Client: The target is the bacterial protein ElaA: MLWKSLSFSELSLNELYDLLKLRVDVFVVEQNCPYPELDDKDRQSQTQHLLGLNEQGVIQAYARVLAPGVSYPDASIGRVIVAEAARGAGVAHTLMQKAIAISTKKWPEHNIQLGGQEHLKSFYQQLGFEPVSEMYLEDGIPHVDMLLTLDK

The starting binder is a nanobody: QVQLVESGGGLVQAGGSLRLSCAASGSIRSINIMGWYRQAPGKERELVAAISNKGYTNYADSVKGRFTISRDNAKNTVYLQMNSLKPEDTAVYYCNFFKVSRKYGKATVDDYWGKGTPVTVSS

Structure prediction before any mutation:
Amino acid sequence: MLWKSLSFSELSLNELYDLLKLRVDVFVVEQNCPYPELDDKDRQSQTQHLLGLNEQGVIQAYARVLAPGVSYPDASIGRVIVAEAARGAGVAHTLMQKAIAISTKKWPEHNIQLGGQEHLKSFYQQLGFEPVSEMYLEDGIPHVDMLLTLDK
Amino acid sequence: QVQLVESGGGLVQAGGSLRLSCAASGSIRSINIMGWYRQAPGKERELVAAISNKGYTNYADSVKGRFTISRDNAKNTVYLQMNSLKPEDTAVYYCNFFKVSRKYGKATVDDYWGKGTPVTVSS
């Protein structure tokens, strides 16, 4: 799998269309969550779009890495997707380690936060995230806020 | 300066067992995640198992119930006990140490890989 991290201005038109189609297909259509999927966070200059591409150039994995202050006081990772065809090979683990590395390199003075679906709590804990909220519902889906605190 | 050294690979009959180990040389502390990956000929490298410094584990579905990951933090060593081996487990196995830490107010990422140890499971 080929991995790329691109700002909004570095994305080609086809890359932008493909990643947004994937996000809409997963989060709006498959998850039945009629939420405004496109937000102004995608276009912020410090935002990184992490893509995992197969040999045919098809996006198989995606995450969005946001600068401190955009969604949380710390940096954040969101929009985590692994395509069905890429499941079962540890791609989600690899995606998250790369997203953590991107965030750490760009904003070394900050921790990393995410709002994760509650059923994925143990997956994020394996990567070093810990819960920092009680469970809450977002559009009927259980979530928990989680924080990766870097050791001193 | 940090080198990961795998051992315990080899040839084994289907249904057999192997125990892999991987130790870090050099001075390294507080590894966040230790893991095992494998790569079969013509396939991409895939996660087999990972274990955090707090003991949380993650296993590939194909190895759940057969493989057990463990770590010894004092020795900076990770182990993979592989039981009930199948021909499809044939691969080169790589260890990985992943560290995210903060020194002097700056976060750093260190991602260490071993050179791999071949495992062959004959039918």

Where does it sit?

Consultant: Against ElaA's helical residues from His93 to Thr104 and Ser122 to Leu127, and nearby loops carrying Pro108, Glu130 and Leu150. Every structure and effect here is a prediction, with no binding measurements behind it. Both chains are numbered sequentially, without an antibody scheme. Substitutions are always in the nanobody, and each design is compared with the reference, the best so far.

Client: What about isoleucine 51 to phenylalanine, tyrosine 56 to serine and asparagine 96 to serine?

Consultant: Tyr56, in CDR2, hydrogen-bonds to ElaA's Gln125 and lies against Gln126. Asn96 grazes Gln97, and Ile51 has no steady contact. The design scores far below the reference, with no reliable placement. Losing the tyrosine ring may matter, but the three effects cannot be separated.

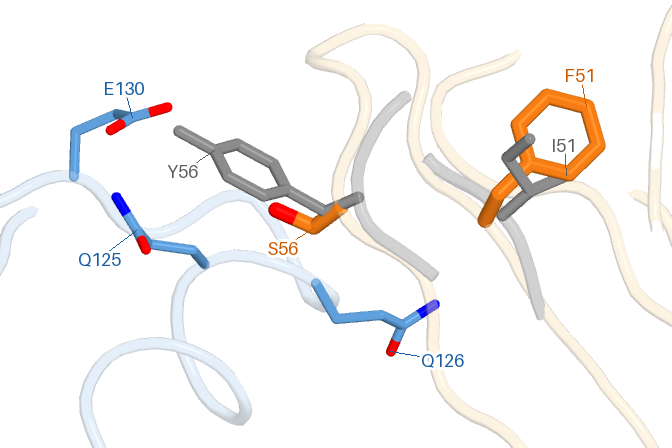
Ser56 and Phe51 laid onto the reference pose near ElaA's Gln125 and Gln126, with old side chains gray, new ones orange and target residues blue. In every panel, a dashed line is a polar contact in that particular model; the text counts only contacts that most of the models share.

Client: And isoleucine 33 to aspartate with asparagine 58 to tyrosine?

Consultant: Ile33, in CDR1, rests on the target's His93 and Leu127, and Asn58, in CDR2, on Gln126. Computed binding goes down sharply, and the pose becomes uncertain. Burying a charge against leucine is probably costly, though the bulky tyrosine could also interfere.

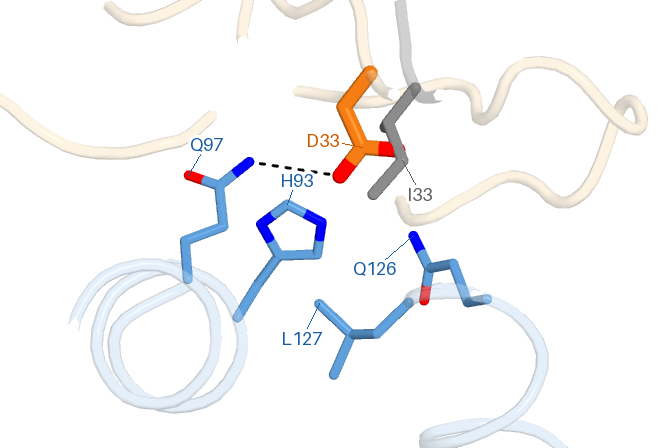
Isoleucine 33 to aspartate, with ElaA's His93, Gln97 and Leu127.

Client: Alanine 50 to serine, isoleucine 51 to valine and glycine 105 to lysine?

Consultant: Ala50, in CDR2, brushes ElaA's His93, Ile51 makes no lasting contact, and Gly105, in CDR3, skims Pro108 and Glu109. This design is far less likely to bind, by the model, and has no dependable pose. Such light contacts don't explain that; perhaps CDR3 needs glycine's flexibility.

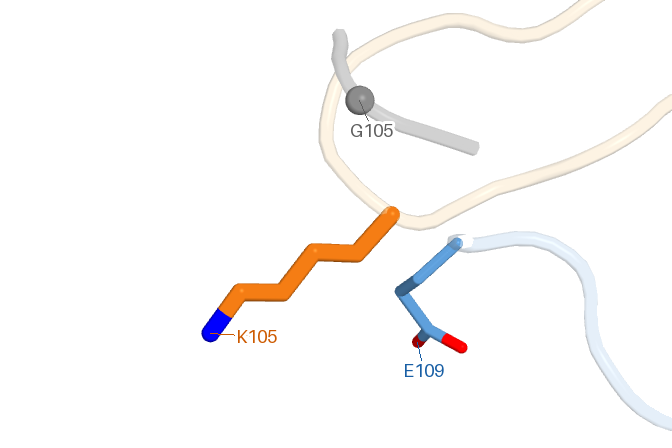
Glycine 105 to lysine, laid onto the reference pose beside ElaA's Glu109.

Client: Serine 30 to glycine with valine 109 to threonine?

Consultant: Ser30, in CDR1, has no steady contact, while Val109, in CDR3, meets the target's Ala101 and Thr104. The pair is predicted to be helpful and is carried forward. Thr109 keeps the Ala101 contact, and the binder's Ile31 and Ala107 gain contacts with Leu148 and Thr104, respectively. The loops may settle more closely, through either substitution.

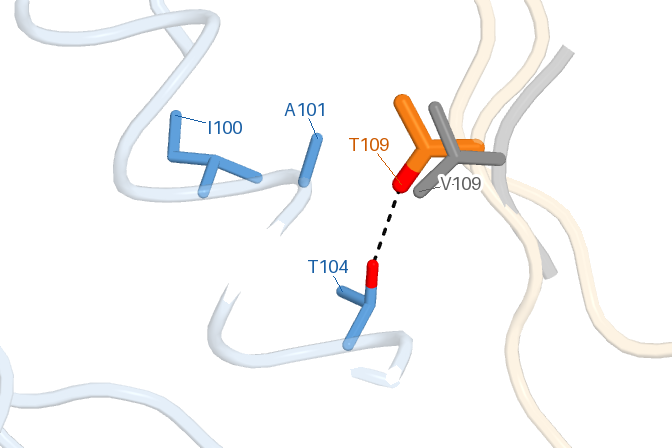
Valine 109 to threonine, with ElaA's Ile100, Ala101 and Thr104.

Client: Alanine 50 to glutamine, asparagine 58 to leucine and glycine 105 to histidine?

Consultant: Ala50 grazes ElaA's His93 and Gln126, Asn58 leans on Gln126, and Gly105 brushes Glu109. The design is predicted to bind far worse, without a trustworthy pose. Crowding is possible, since two tiny residues grow, but no single cause stands out.

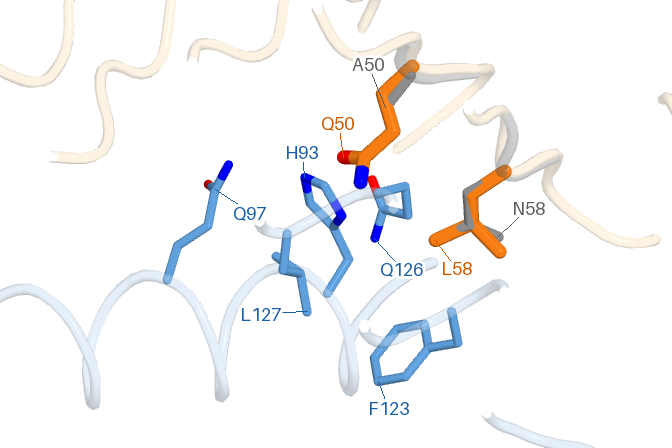
Leu58 and Gln50 laid onto the reference pose near ElaA's His93 and Gln126.

Client: Lysine 54 to aspartate, lysine 106 to asparagine and alanine 107 to lysine?

Consultant: Lys54, in CDR2, forms a salt bridge with the target's Glu130. In CDR3, Lys106 touches Pro108, and Ala107 nestles among Thr104, Pro108 and Leu150, with a backbone hydrogen bond to Pro108. Computed binding drops steeply, and no clear pose emerges. Aspartate would repel Glu130, and lysine may overfill alanine's space.

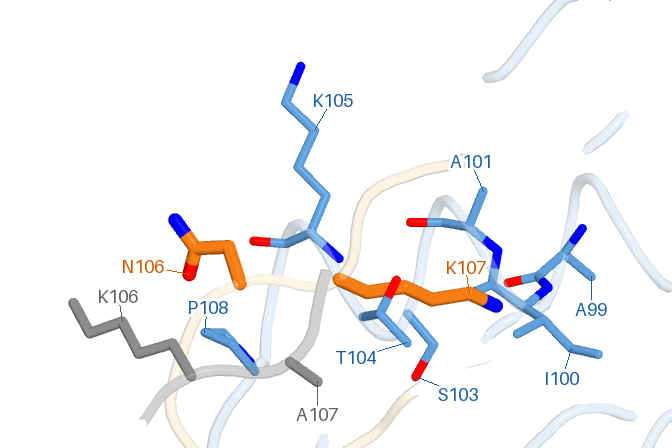
Lys107 and Asn106 laid onto the reference pose near ElaA's Thr104 and Pro108.

Client: Arginine 102 to threonine?

Consultant: Arg102, in CDR3, hydrogen-bonds to the backbone of ElaA's Leu150 and lies along Leu150, Asp151 and Lys152. The substitution is predicted to be harmful. Threonine keeps only the Lys152 contact, probably lacking the reach to make that bond.

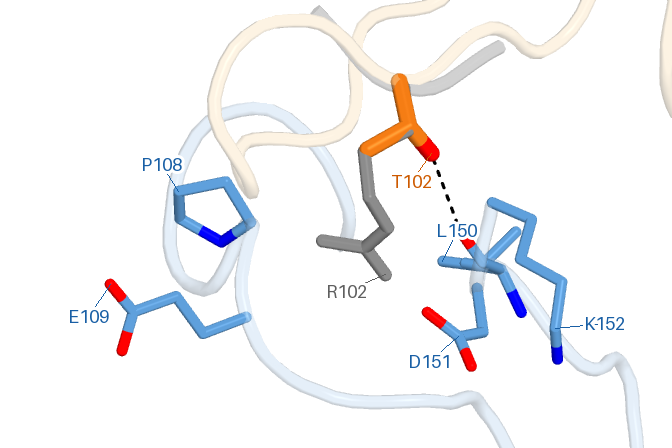
Arginine 102 to threonine, with ElaA's Leu150, Asp151 and Lys152.

Client: Serine 52 to asparagine, asparagine 58 to valine and arginine 102 to glutamate?

Consultant: The CDR2 residues Ser52 and Asn58 both touch the target's Gln126, and Arg102 holds the Leu150 backbone. This scores far below the reference, with its placement unresolved. Glutamate cannot donate arginine's hydrogen bond and brings negative charge near Asp151, though the other substitutions may contribute.

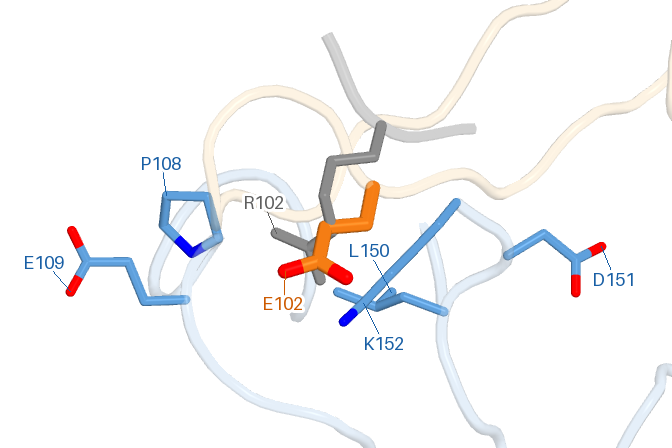
Arginine 102 to glutamate, with ElaA's Leu150, Asp151 and Lys152.

Client: Arginine 29 to serine, lysine 99 to leucine and valine 100 to isoleucine?

Consultant: Of these, only Val100, in CDR3, steadily touches ElaA, at Leu150. The design is predicted to bind better and becomes the reference. The binder's Ile100 reaches both Leu148 and Leu150, while Ser29 and Leu99 stay out of steady contact. Extra hydrophobic packing is a plausible reason, but removing two positive charges could also count.

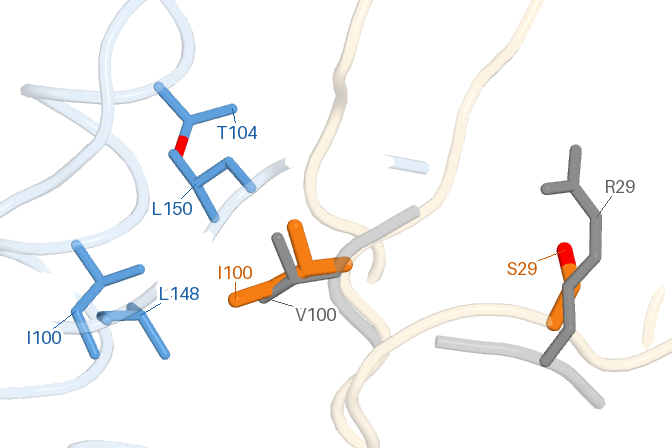
Valine 100 to isoleucine and arginine 29 to serine, with ElaA's Leu148 and Leu150.

Client: Phenylalanine 98 to tyrosine?

Consultant: Phe98, in CDR3, sits against the target's Gln97 and Ile100. Computed binding goes down. Tyrosine gains a hydrogen bond to the Gln97 backbone but loses the contact with ElaA's Ile100, suggesting that nonpolar fit matters more here.

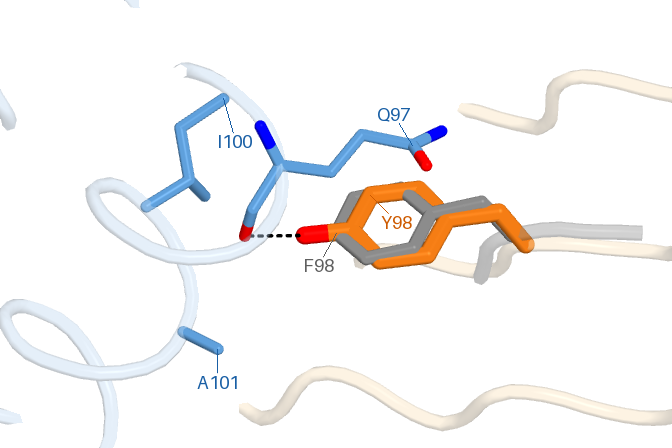
Phenylalanine 98 to tyrosine, with ElaA's Gln97, Ile100 and Ala101.

Client: Serine 52 to glycine?

Consultant: Ser52 presses against ElaA's Gln126. The design scores above the reference and replaces it. Glycine only grazes Gln126, so no new contact explains the gain. Serine may have taken up room without offering a useful bond.

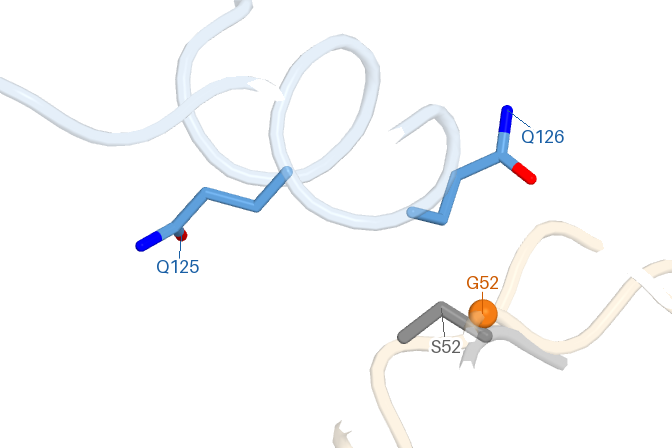
Serine 52 to glycine, with ElaA's Gln125 and Gln126.

Client: Phenylalanine 98 to leucine?

Consultant: Phe98 still covers the target's Gln97 and Ile100. With leucine, the nanobody is much less likely to bind, by the model, and cannot be placed reliably. Taken with the tyrosine result, this suggests the spot wants a flat, wholly nonpolar ring.

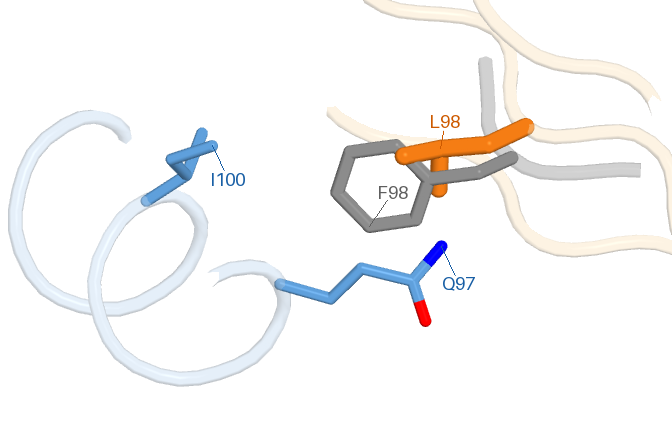
Phenylalanine 98 to leucine, with ElaA's Gln97 and Ile100.

Client: Glycine 52 to asparagine, asparagine 53 to serine and tyrosine 104 to asparagine?

Consultant: Gly52 skims ElaA's Gln126, and the other two have no steady contact. The combination is predicted to be harmless, scoring about level, so the reference stays. Asn52 touches Gln126 and hydrogen-bonds to the Gln125 backbone, which may pay for its bulk. The binder's Glu44 also loses a like-charge approach to the target's Glu55.

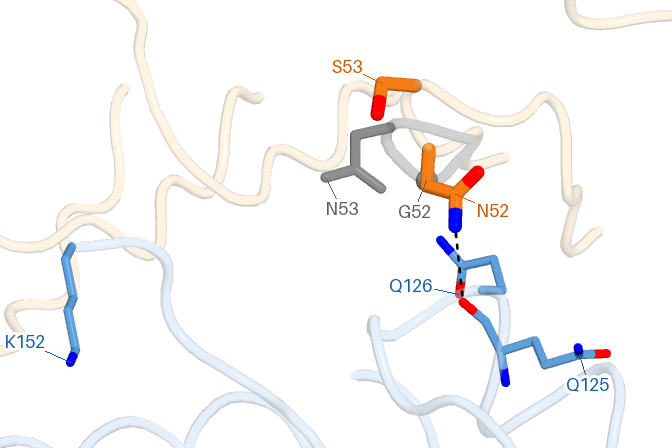
Glycine 52 to asparagine and asparagine 53 to serine, with ElaA's Gln125 and Gln126.

Client: Glycine 52 to serine with asparagine 53 to serine?

Consultant: Again, Gly52 just reaches the target's Gln126, and Asn53 has no regular partner. The pair is predicted to bind worse, although the same like-charge approach disappears. Ser52 touches Gln126 without asparagine's hydrogen bond, consistent with the earlier preference for glycine over serine.

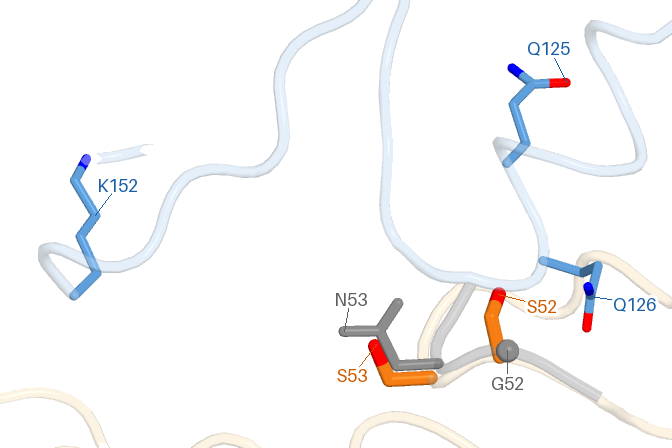
Glycine 52 to serine and asparagine 53 to serine, with ElaA's Gln125 and Gln126.

Client: Alanine 50 to isoleucine with glycine 105 to arginine?

Consultant: Ala50 lightly touches ElaA's His93 and Gln126, and Gly105 brushes Pro108 and Glu109. Computed binding falls a long way, leaving no credible pose. At least one position probably needs to stay small, but they always change together, so which is unclear.

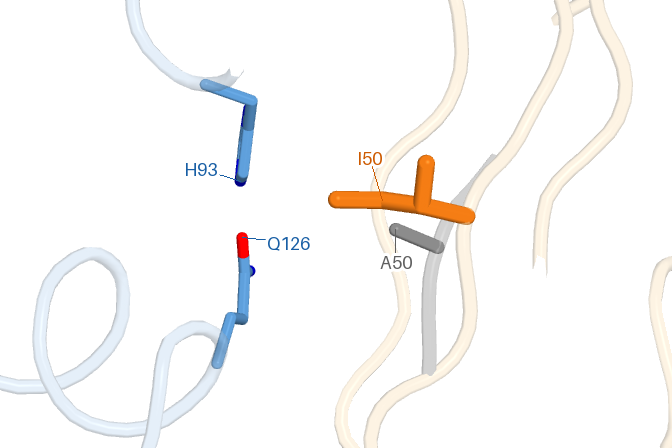
Alanine 50 to isoleucine, with ElaA's His93 and Gln126.

Client: Tyrosine 56 to phenylalanine with asparagine 58 to arginine?

Consultant: Tyr56 hydrogen-bonds to the target's Gln125, and both residues touch Gln126. The design scores far below the reference. Phe56 keeps its packing but loses the bond, Arg58 adds a contact with Phe123, and the binder's Arg102 loses a hydrogen bond to the Pro108 backbone. The lost bonds may outweigh the added contact.

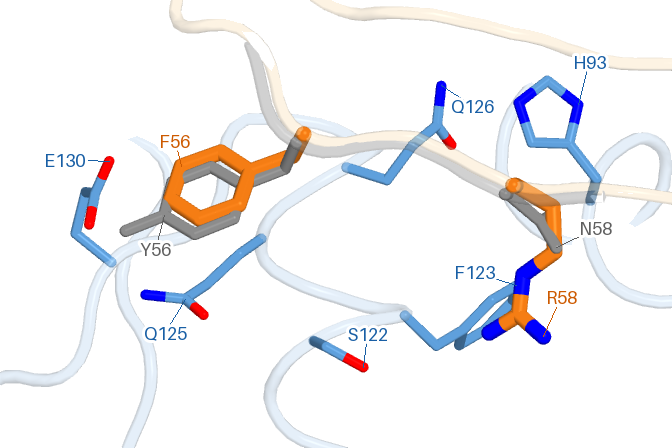
Tyrosine 56 to phenylalanine and asparagine 58 to arginine, with ElaA's Phe123, Gln125 and Gln126.

Client: Threonine 57 to isoleucine with arginine 102 to lysine?

Consultant: Thr57, in CDR2, grazes ElaA's Gln126. Arg102 bonds to the backbones of Pro108 and Leu150 and touches Asp151. The pair is predicted to be very harmful. Ile57 still grazes Gln126, while Lys102 retains only the Asp151 contact. Positive charge alone seems insufficient, though isoleucine may share the cost.

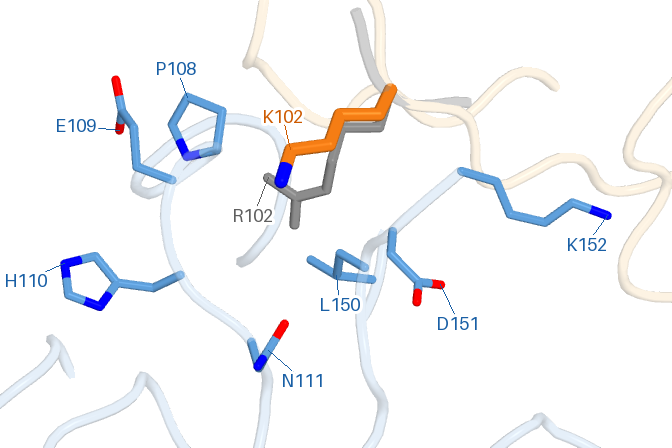
Arginine 102 to lysine, with ElaA's Pro108, Leu150 and Asp151.

Client: Isoleucine 33 to tyrosine, lysine 54 to arginine and arginine 102 to alanine?

Consultant: Ile33 fits against the target's His93, Gln97 and Leu127, Lys54 pairs with Glu130, and Arg102 bridges Pro108 and Leu150. The design is predicted to bind far worse, and its pose is uncertain. Alanine cannot make arginine's bonds, and tyrosine may crowd the helices; Arg54 cannot be judged separately.

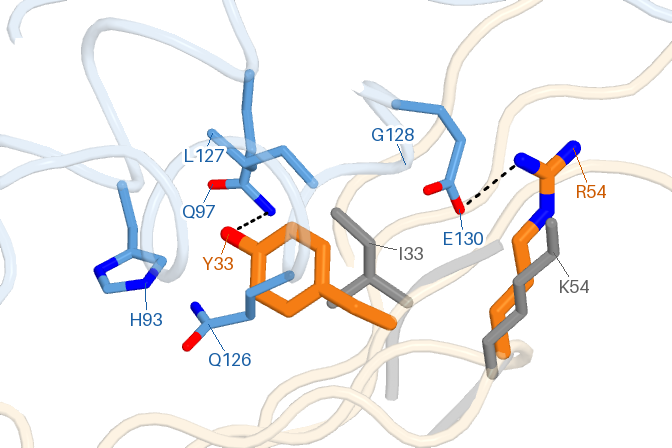
Isoleucine 33 to tyrosine and lysine 54 to arginine, with ElaA's His93, Leu127 and Glu130.

Client: Which design is best overall?

Consultant: The one carrying Ser29, Gly30, Gly52, Leu99, Ile100 and Thr109. It scores far above the start, with a confidently predicted interface. Its sequence is: QVQLVESGGGLVQAGGSLRLSCAASGSISGINIMGWYRQAPGKERELVAAIGNKGYTNYADSVKGRFTISRDNAKNTVYLQMNSLKPEDTAVYYCNFFLISRKYGKATTDDYWGKGTPVTVSS

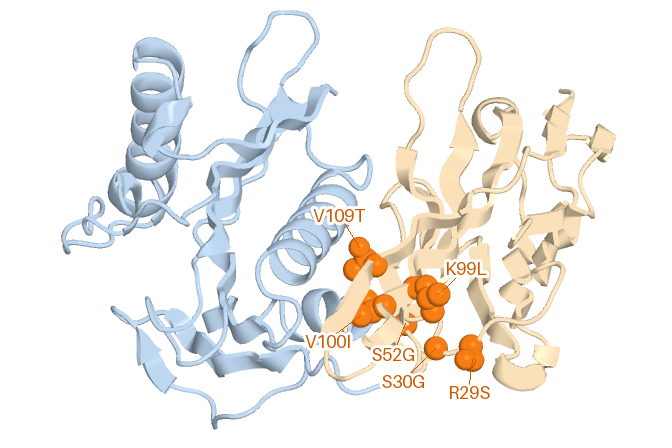
The final complex, with ElaA pale blue, the nanobody pale orange and side chains differing from the start as orange spheres.

Client: So what does ElaA want from a binder?

Consultant: The predictions favor phenylalanine at binder position 98 against ElaA's Gln97 and Ile100, arginine at 102 bonding to the Pro108 and Leu150 backbones, and glycine over serine at 52. Single substitutions support those three.

On weaker evidence from combined changes, they favor isoleucine at 33 against ElaA's His93 and Leu127, lysine at 54 facing Glu130, tyrosine at 56 bonding to Gln125, and asparagine at 58 beside Gln126. In CDR3, they favor isoleucine at 100 against the target's Leu150, with alanine at 107 and threonine at 109 by Thr104.

They argue against replacing the binder's Phe98 or Arg102, even conservatively, and more tentatively against negative charge at 33 or 54 and larger side chains at 50, 105 or 107.